Client: Which surface of the target does the binder cover? The target is a DUF1508 domain-containing protein from a Gemmatimonadota bacterium, and the binder is a nanobody.

Target sequence: MNPVAYKGFAITPRTFQIHGSGRWTLDLLIGRNRRLRAFSGPNTYSTQEAAIIGCCEFGRRIIDGQVQHYPVDDLP

Starting nanobody: QVQLVESGGGLVQAGGSLRLSCAASGFTFGILYAYWYRQAPGKEREWVAAILWENGRTRYADSVKGRFTISRDNAKNTVYLQMNSLKPEDTAVYYCNVLIAITLDTAKDYWGQGTQVTVSA

In silico complex, binder last:
Amino acid sequence: MNPVAYKGFAITPRTFQIHGSGRWTLDLLIGRNRRLRAFSGPNTYSTQEAAIIGCCEFGRRIIDGQVQHYPVDDLP
Amino acid sequence: QVQLVESGGGLVQAGGSLRLSCAASGFTFGILYAYWYRQAPGKEREWVAAILWENGRTRYADSVKGRFTISRDNAKNTVYLQMNSLKPEDTAVYYCNVLIAITLDTAKDYWGQGTQVTVSA
């Protein structure tokens, strides 16, 4: 999936479909200054498009320091 | 060159157990995600389990939850699938899929060649 730029970071959705329920996961990469980290969250979505949007929103919240359990202090 | 080596498949009776392994090598940075998929004859490939490498968070398909356990050994760059209480419906070719950081800012998915698991009634 194509990365989305935000405040000098790149957010790349990595959502996949849960077999059974058919719901899509909240999984993503965040990269900056030649470092990548993978993140996941608890939400699921009914469509791939909704999950991609959710990944970008969650990624922006991580970058903004609004997600208490996902510090980005190892990203420069 | 990145290589994935899968092992641990075979023939087992219903109710039995198998442990699949997928060892990754040939890269400098690290594994980001690892997954197991399976494909039964005449069916589409389906996702089975996932693990987030950094913290070990796992996810499972509904049909295997409680019976299968994905795990990893960071020192060996190896992902495992412990399959317990096997059913004939679990018969499939099992594939590992690993997302690996191949440069400082790029990552790529790699797929194993598959290992056959056959569960007899």

Consultant: It covers a face of strands and adjoining loops, including the target's greasy Phe16, Ile18 and Leu29, its charged Arg14, Asp27 and Arg37, and the stretch from Ala38 to Gly41. Numbering is sequential along each chain, without an antibody scheme. Every structure and outcome here is computed, not measured.

Client: What does trial 1 give, with Y33G, Y35W, R59Q and L104S?

Consultant: Predicted affinity is much lower, with no reliable pose. In the start, CDR1's Tyr33 and Tyr35 hydrogen-bond to target Asp27 and Arg14 respectively, CDR2's Arg59 forms a salt bridge with Asp27, and CDR3's Leu104 rests on target Arg34. Neutral glutamine cannot keep that bridge, but the edits share the blame.

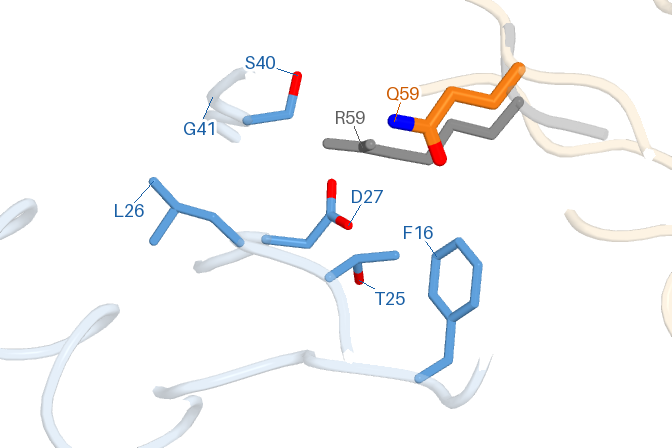
R59Q near target Phe16, Asp27 and Ser40, with the old side chain gray, the new one orange and target residues blue. Each close-up shows one of several predicted models, with close polar atoms joined by dashes; the text counts only contacts that most of the models share.

Client: Trial 2 pairs Y33G with N55S in CDR2.

Consultant: Predicted affinity is higher, so both carry forward. Gly33 gives up tyrosine's contacts with target Asp27, Ala38 and Phe39, and Ser55 loses a faint touch on Tyr70. Elsewhere, binder Leu32 gains target Leu36 and binder Arg57 hydrogen-bonds to Tyr70, though some packing on Phe16 goes. Removing the ring may let the loops settle differently.

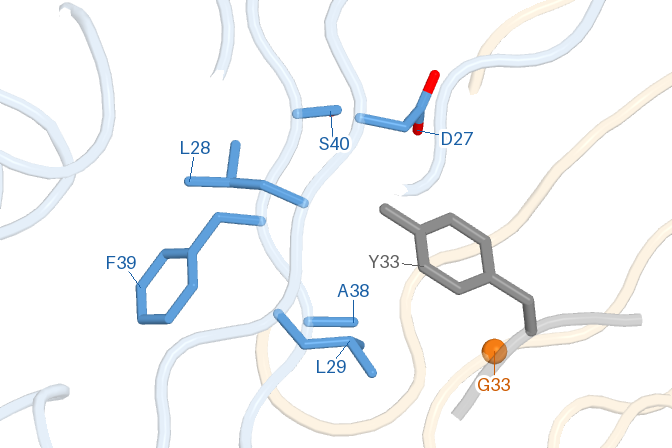
Y33G near target Asp27, Ala38 and Phe39.

Client: And trial 3, with L52F, R57T, R59Y and D105L?

Consultant: It falls far below the running best in predicted affinity, and no dependable pose emerges. CDR2's Leu52 lies on target Ala38 to Ser40, while Arg57 bonds to target His69 and Tyr70. Threonine may be too short to reach them, and Tyr59 has no charge for target Asp27.

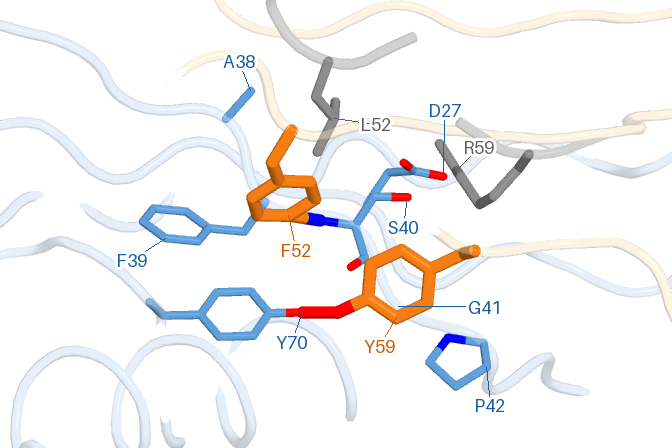
L52F and R59Y near target Asp27, Ala38 and Ser40.

Client: Trial 4 combines R59Q, D105F and A107W.

Consultant: Predicted affinity drops sharply, leaving the placement uncertain. CDR3's Asp105 and Ala107 only graze target Leu36, so the new rings replace little contact. Losing the charge facing target Asp27 is again a suspect.

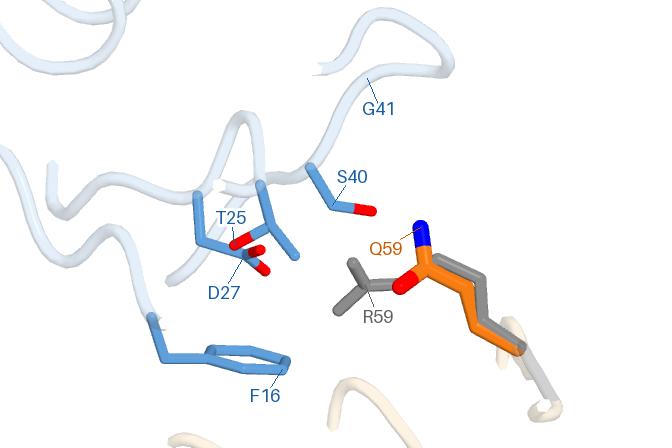
R59Q near target Thr25, Asp27 and Ser40.

Client: How do Y35Q, L52T and A101I fare in trial 5?

Consultant: They give much lower predicted affinity and no trustworthy pose. In the running best, Tyr35 leans on target Phe16, Leu52 covers the target's Ala38 strand, and CDR3's Ala101 brushes target Leu36. Smaller, polar replacements at 35 and 52 plausibly weaken that packing.

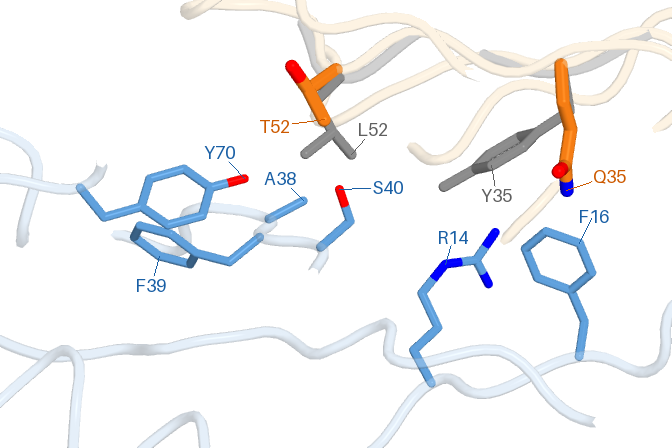
L52T and Y35Q near target Phe16, Ala38 and Phe39.

Client: Trial 6 has Y35L, D105Y and T106A.

Consultant: Again predicted affinity is far lower, with the pose unresolved. Binder Asp105 and Thr106 hardly meet target Leu36, so suspicion falls on removing the ring beside target Phe16, though that edit is not isolated.

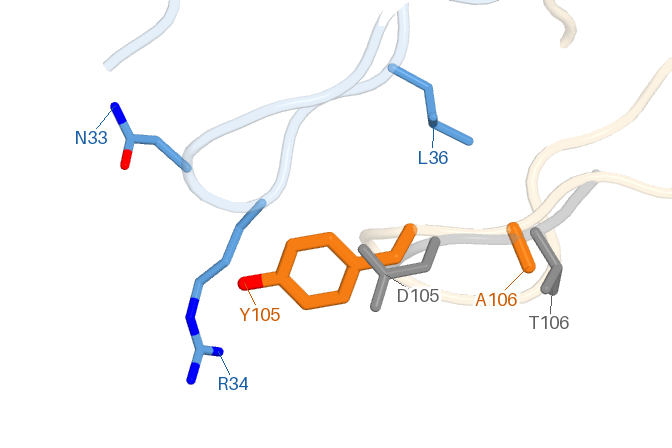
D105Y and T106A near target Arg34 and Leu36.

Client: What about Y35F, E54D, L99F and D105N in trial 7?

Consultant: The loss in predicted affinity is large, and no clear pose remains. CDR2's Glu54 pairs with target Arg37, and CDR3's Leu99 lies against target Arg14. Aspartate shortens the acid's reach and Phe35 lacks tyrosine's hydroxyl, so even conservative swaps could matter.

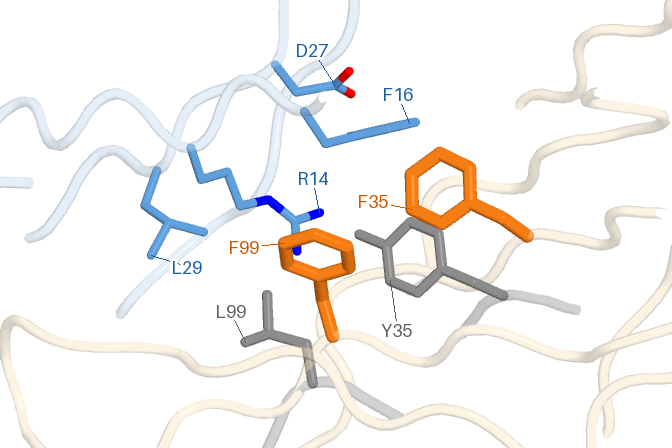
L99F and Y35F near target Arg14, Phe16 and Leu29.

Client: Trial 8 brings L32Y, D105I, T106L and A107L.

Consultant: Predicted affinity ends up much lower, without a convincing pose. CDR1's Leu32 sits against target Leu36, which the other edited positions skim. Added bulk around that leucine may crowd it.

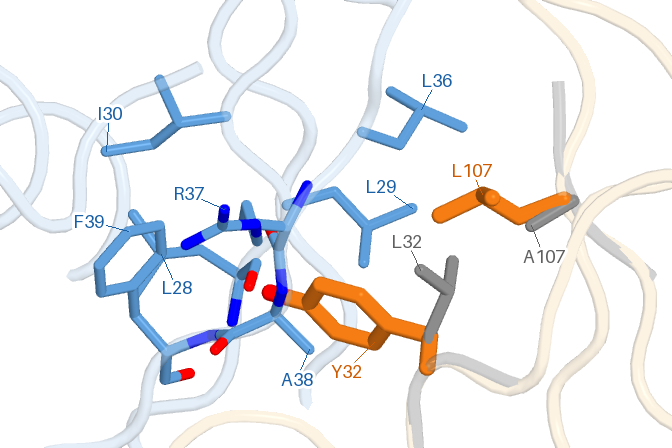
A107L and L32Y near target Leu29, Leu36 and Ala38.

Client: Trial 9 makes L52M, R57Y, L99F and D105I.

Consultant: This set has higher predicted affinity and becomes the running best. Met52 keeps leucine's footprint. Tyr57 trades hydrogen bonds for packing across target Ser40, Gly41, His69 and Tyr70. Phe99 adds target Leu29 to its Arg14 contact, while Ile105 stays peripheral. Binder Ser55 also gains Tyr70, and framework Glu44 gains target His19. Broader coverage by the rings may explain it, but neither is tested alone.

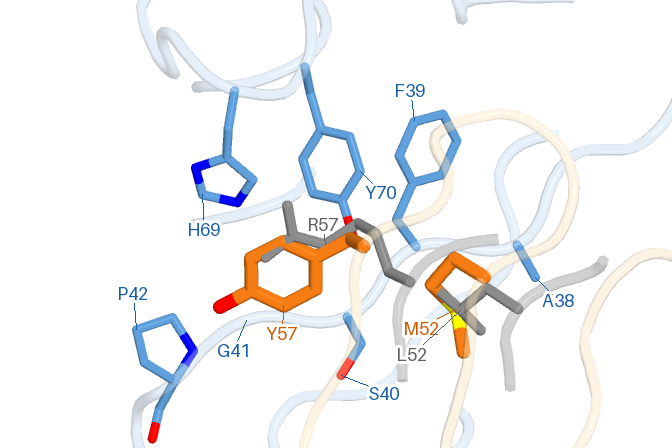
L52M and R57Y near target Ala38, Ser40, His69 and Tyr70.

Client: What follows from Y35M and S55W in trial 10?

Consultant: A steep fall in predicted affinity, with no reliable pose. Binder Tyr35 now hydrogen-bonds to target Arg14, which methionine is poorly suited to do. Tryptophan may also be too large where little Ser55 meets target Tyr70.

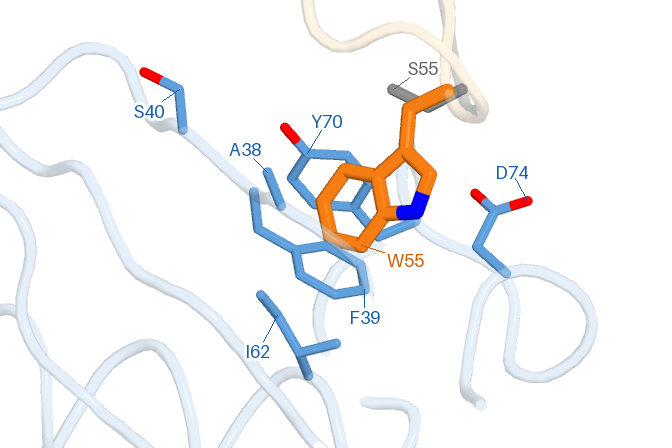
S55W near target Phe39, Tyr70 and Asp74.

Client: Trial 11 applies M52I, Y57R and F99L.

Consultant: Predicted affinity is much lower. Ile52 loses target Phe39, Arg57 only skims target Ser40 and Pro42, and Leu99 loses target Leu29. Binder Tyr35 also drops its bond to Arg14. The thinner coverage supports the idea that the rings help.

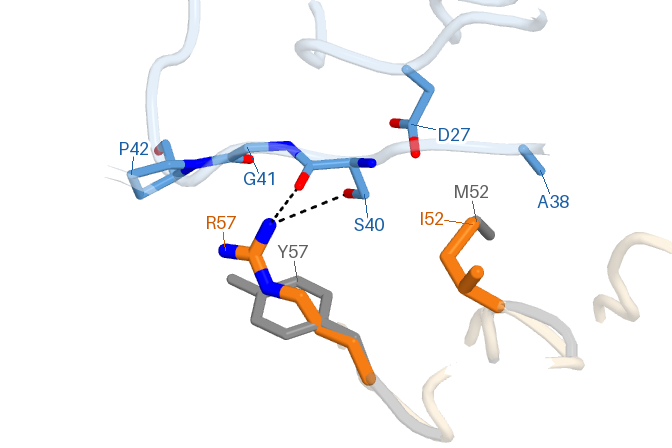
Y57R and M52I near target Ala38, Ser40 and Pro42.

Client: And M52V, R59T, F99Q and A107L in trial 12?

Consultant: Predicted affinity is far lower, and the nanobody docks differently. Val52 leaves the target's Ala38 strand for Phe16, Ile18 and Thr25, while Gln99 and Leu107 also land on Phe16. Thr59 has no bridge to target Asp27. The new contacts apparently fail to replace the old anchors.

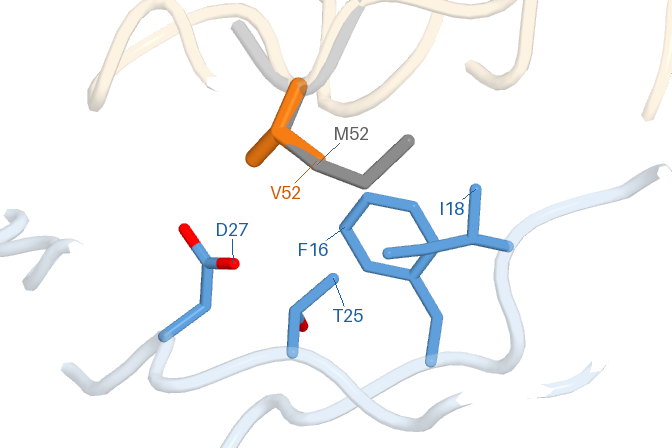
M52V near target Phe16, Ile18 and Thr25.

Client: Trial 13 uses R59N and D109R.

Consultant: Much lower predicted affinity results, with no dependable placement. Both edits remove salt bridges: binder Arg59 with target Asp27, and CDR3's Asp109 with target Arg14. Arg109 would also face a like charge.

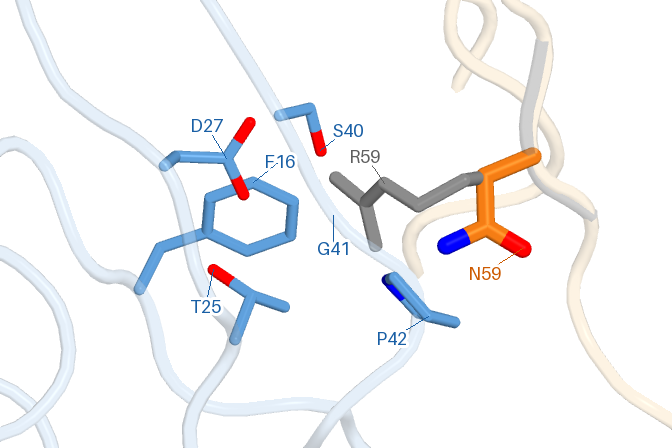
R59N near target Asp27 and Ser40.

Client: How about trial 14, with Y35N, E54D, S55G and L104F?

Consultant: Predicted affinity declines heavily, and the pose is uncertain. The original side chains meet target Arg14, Arg37, Tyr70 and Arg34, respectively. Shortening those at 35, 54 and 55 may leave their partners out of reach.

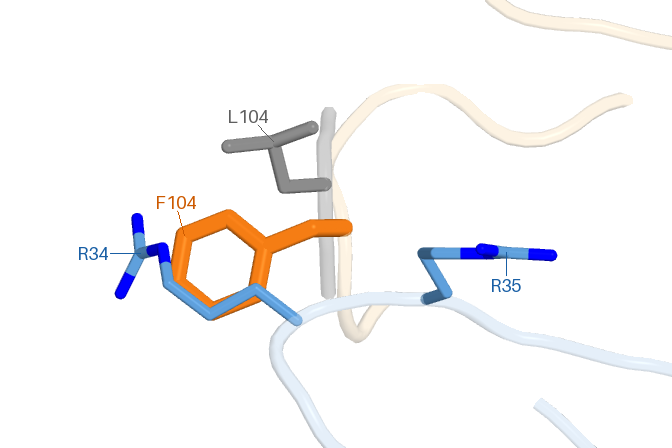
L104F near target Arg34 and Arg35.

Client: Trial 15 is Y35H with F99M.

Consultant: The pair gives far lower predicted affinity and no credible pose. Both original rings contact target Arg14. Histidine has less reach than tyrosine, and methionine offers no flat face for the arginine, so either could be responsible.

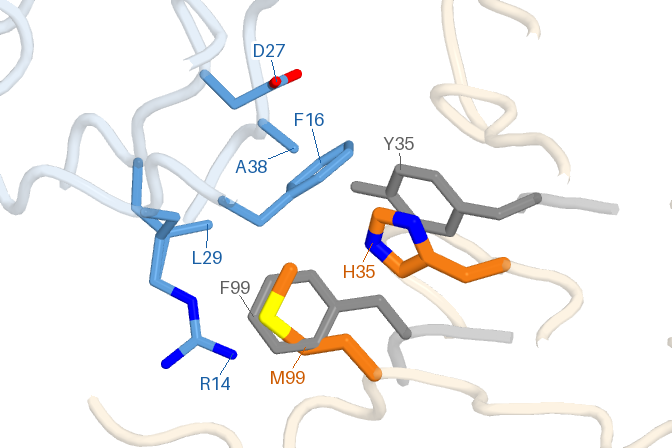
F99M and Y35H near target Arg14, Phe16 and Leu29.

Client: What do Y57L, R59N and F99Y do in trial 16?

Consultant: They lower predicted affinity greatly, leaving no settled pose. Leucine offers less surface for target His69 and Tyr70, asparagine cannot match Asp27's charge, and Tyr99 may bring a hydroxyl near greasy target Leu29.

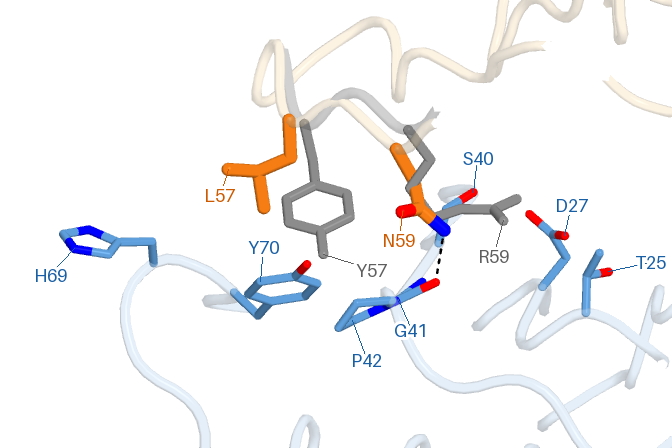
R59N and Y57L near target Asp27, Ser40 and Tyr70.

Client: Trial 17 has M52N, S55N, Y57R and F99L.

Consultant: Predicted affinity is down by a wide margin, and the pose shifts. Asn52 hydrogen-bonds to target Ala38's backbone, and Arg57 to target Ser40's backbone and Tyr70, but their packing disappears. Asn55 loses Tyr70, and Leu99 loses target Leu29. Here hydrogen bonds seem a poor trade for close packing.

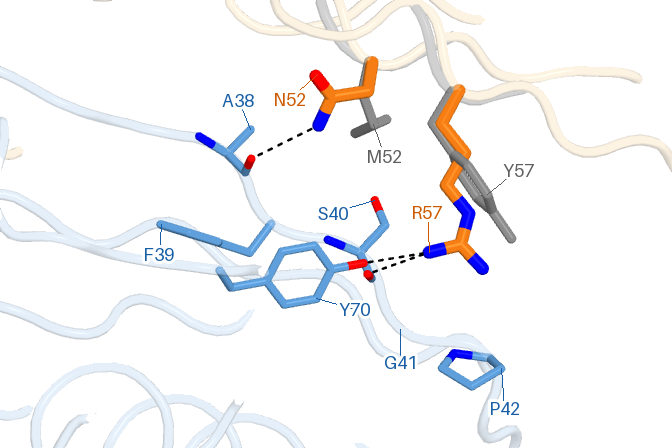
Y57R and M52N near target Ala38, Ser40 and Tyr70.

Client: And trial 18, E54Y with I105L?

Consultant: Predicted affinity is lower. Tyr54 still lies against target Arg37 and replaces an awkward like-charge approach to target Asp74 with a hydrogen bond, while Leu105 packs on target Arg34. The lost salt bridge to Arg37 probably outweighs these gains.

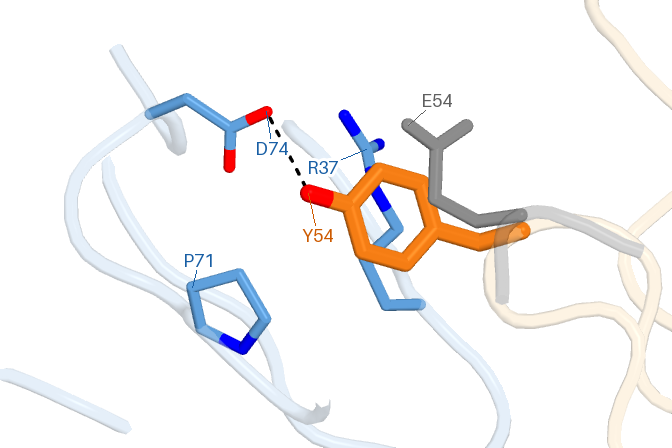
E54Y near target Arg37 and Asp74.

Client: Trial 19 makes R59K, A107G and K108E.

Consultant: Predicted affinity rises, and all are kept. Lys59 preserves the bridge to target Asp27 and the hydrogen bond to Ser40. Gly107 still grazes target Leu36, and position 108 has no stable contact before or after. The contacts do not explain the gain, but they suggest lysine can fill arginine's role.

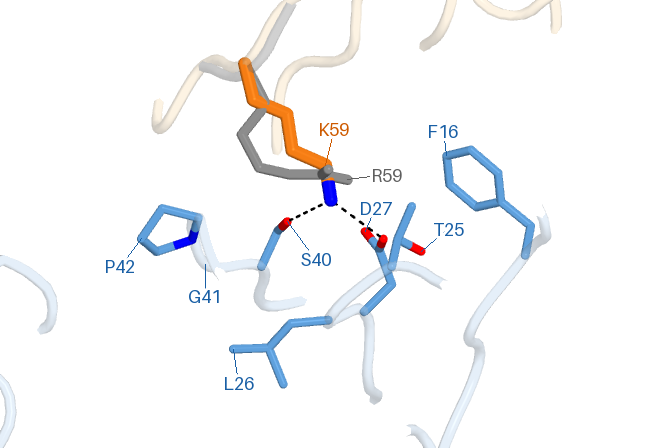
R59K near target Asp27 and Ser40.

Client: Which design is best overall?

Consultant: The one from trial 19, with much higher predicted affinity than the start and a confidently modelled interface. It carries Y33G, L52M, N55S, R57Y, R59K, L99F, D105I, A107G and K108E.

Final nanobody: QVQLVESGGGLVQAGGSLRLSCAASGFTFGILGAYWYRQAPGKEREWVAAIMWESGYTKYADSVKGRFTISRDNAKNTVYLQMNSLKPEDTAVYYCNVFIAITLITGEDYWGQGTQVTVSA

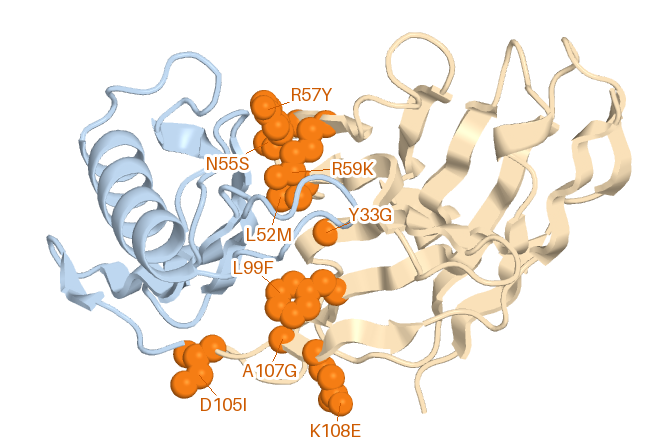
The whole final complex, with the target pale blue, the binder pale orange and side chains that differ from the start as orange spheres.

Client: What does this target want from a binder?

Consultant: The predictions favor matched charges: a long positive side chain at binder position 59 for target Asp27, Glu54 for target Arg37, and Asp109 for target Arg14. Around Arg14 they also favor binder Tyr35 for hydrogen bonding and Phe99 for packing that extends to target Leu29.

Along the target's Ala38 to Gly41 stretch and its His69 and Tyr70, they favor a flexible hydrophobic Met52, a small Ser55 and an aromatic Tyr57, with glycine at 33. Binder Leu32 and Leu104 cover target Leu36 and Arg34, while framework Trp47 covers Phe16 and Ile18, and Glu44 and Glu46 meet His19.

The predictions argue against neutralizing 54 or 59, replacing Tyr35, putting short or beta-branched residues at 52, and crowding target Leu36. Because edits always come in groups, these are patterns across trials, and no single edit's effect is established.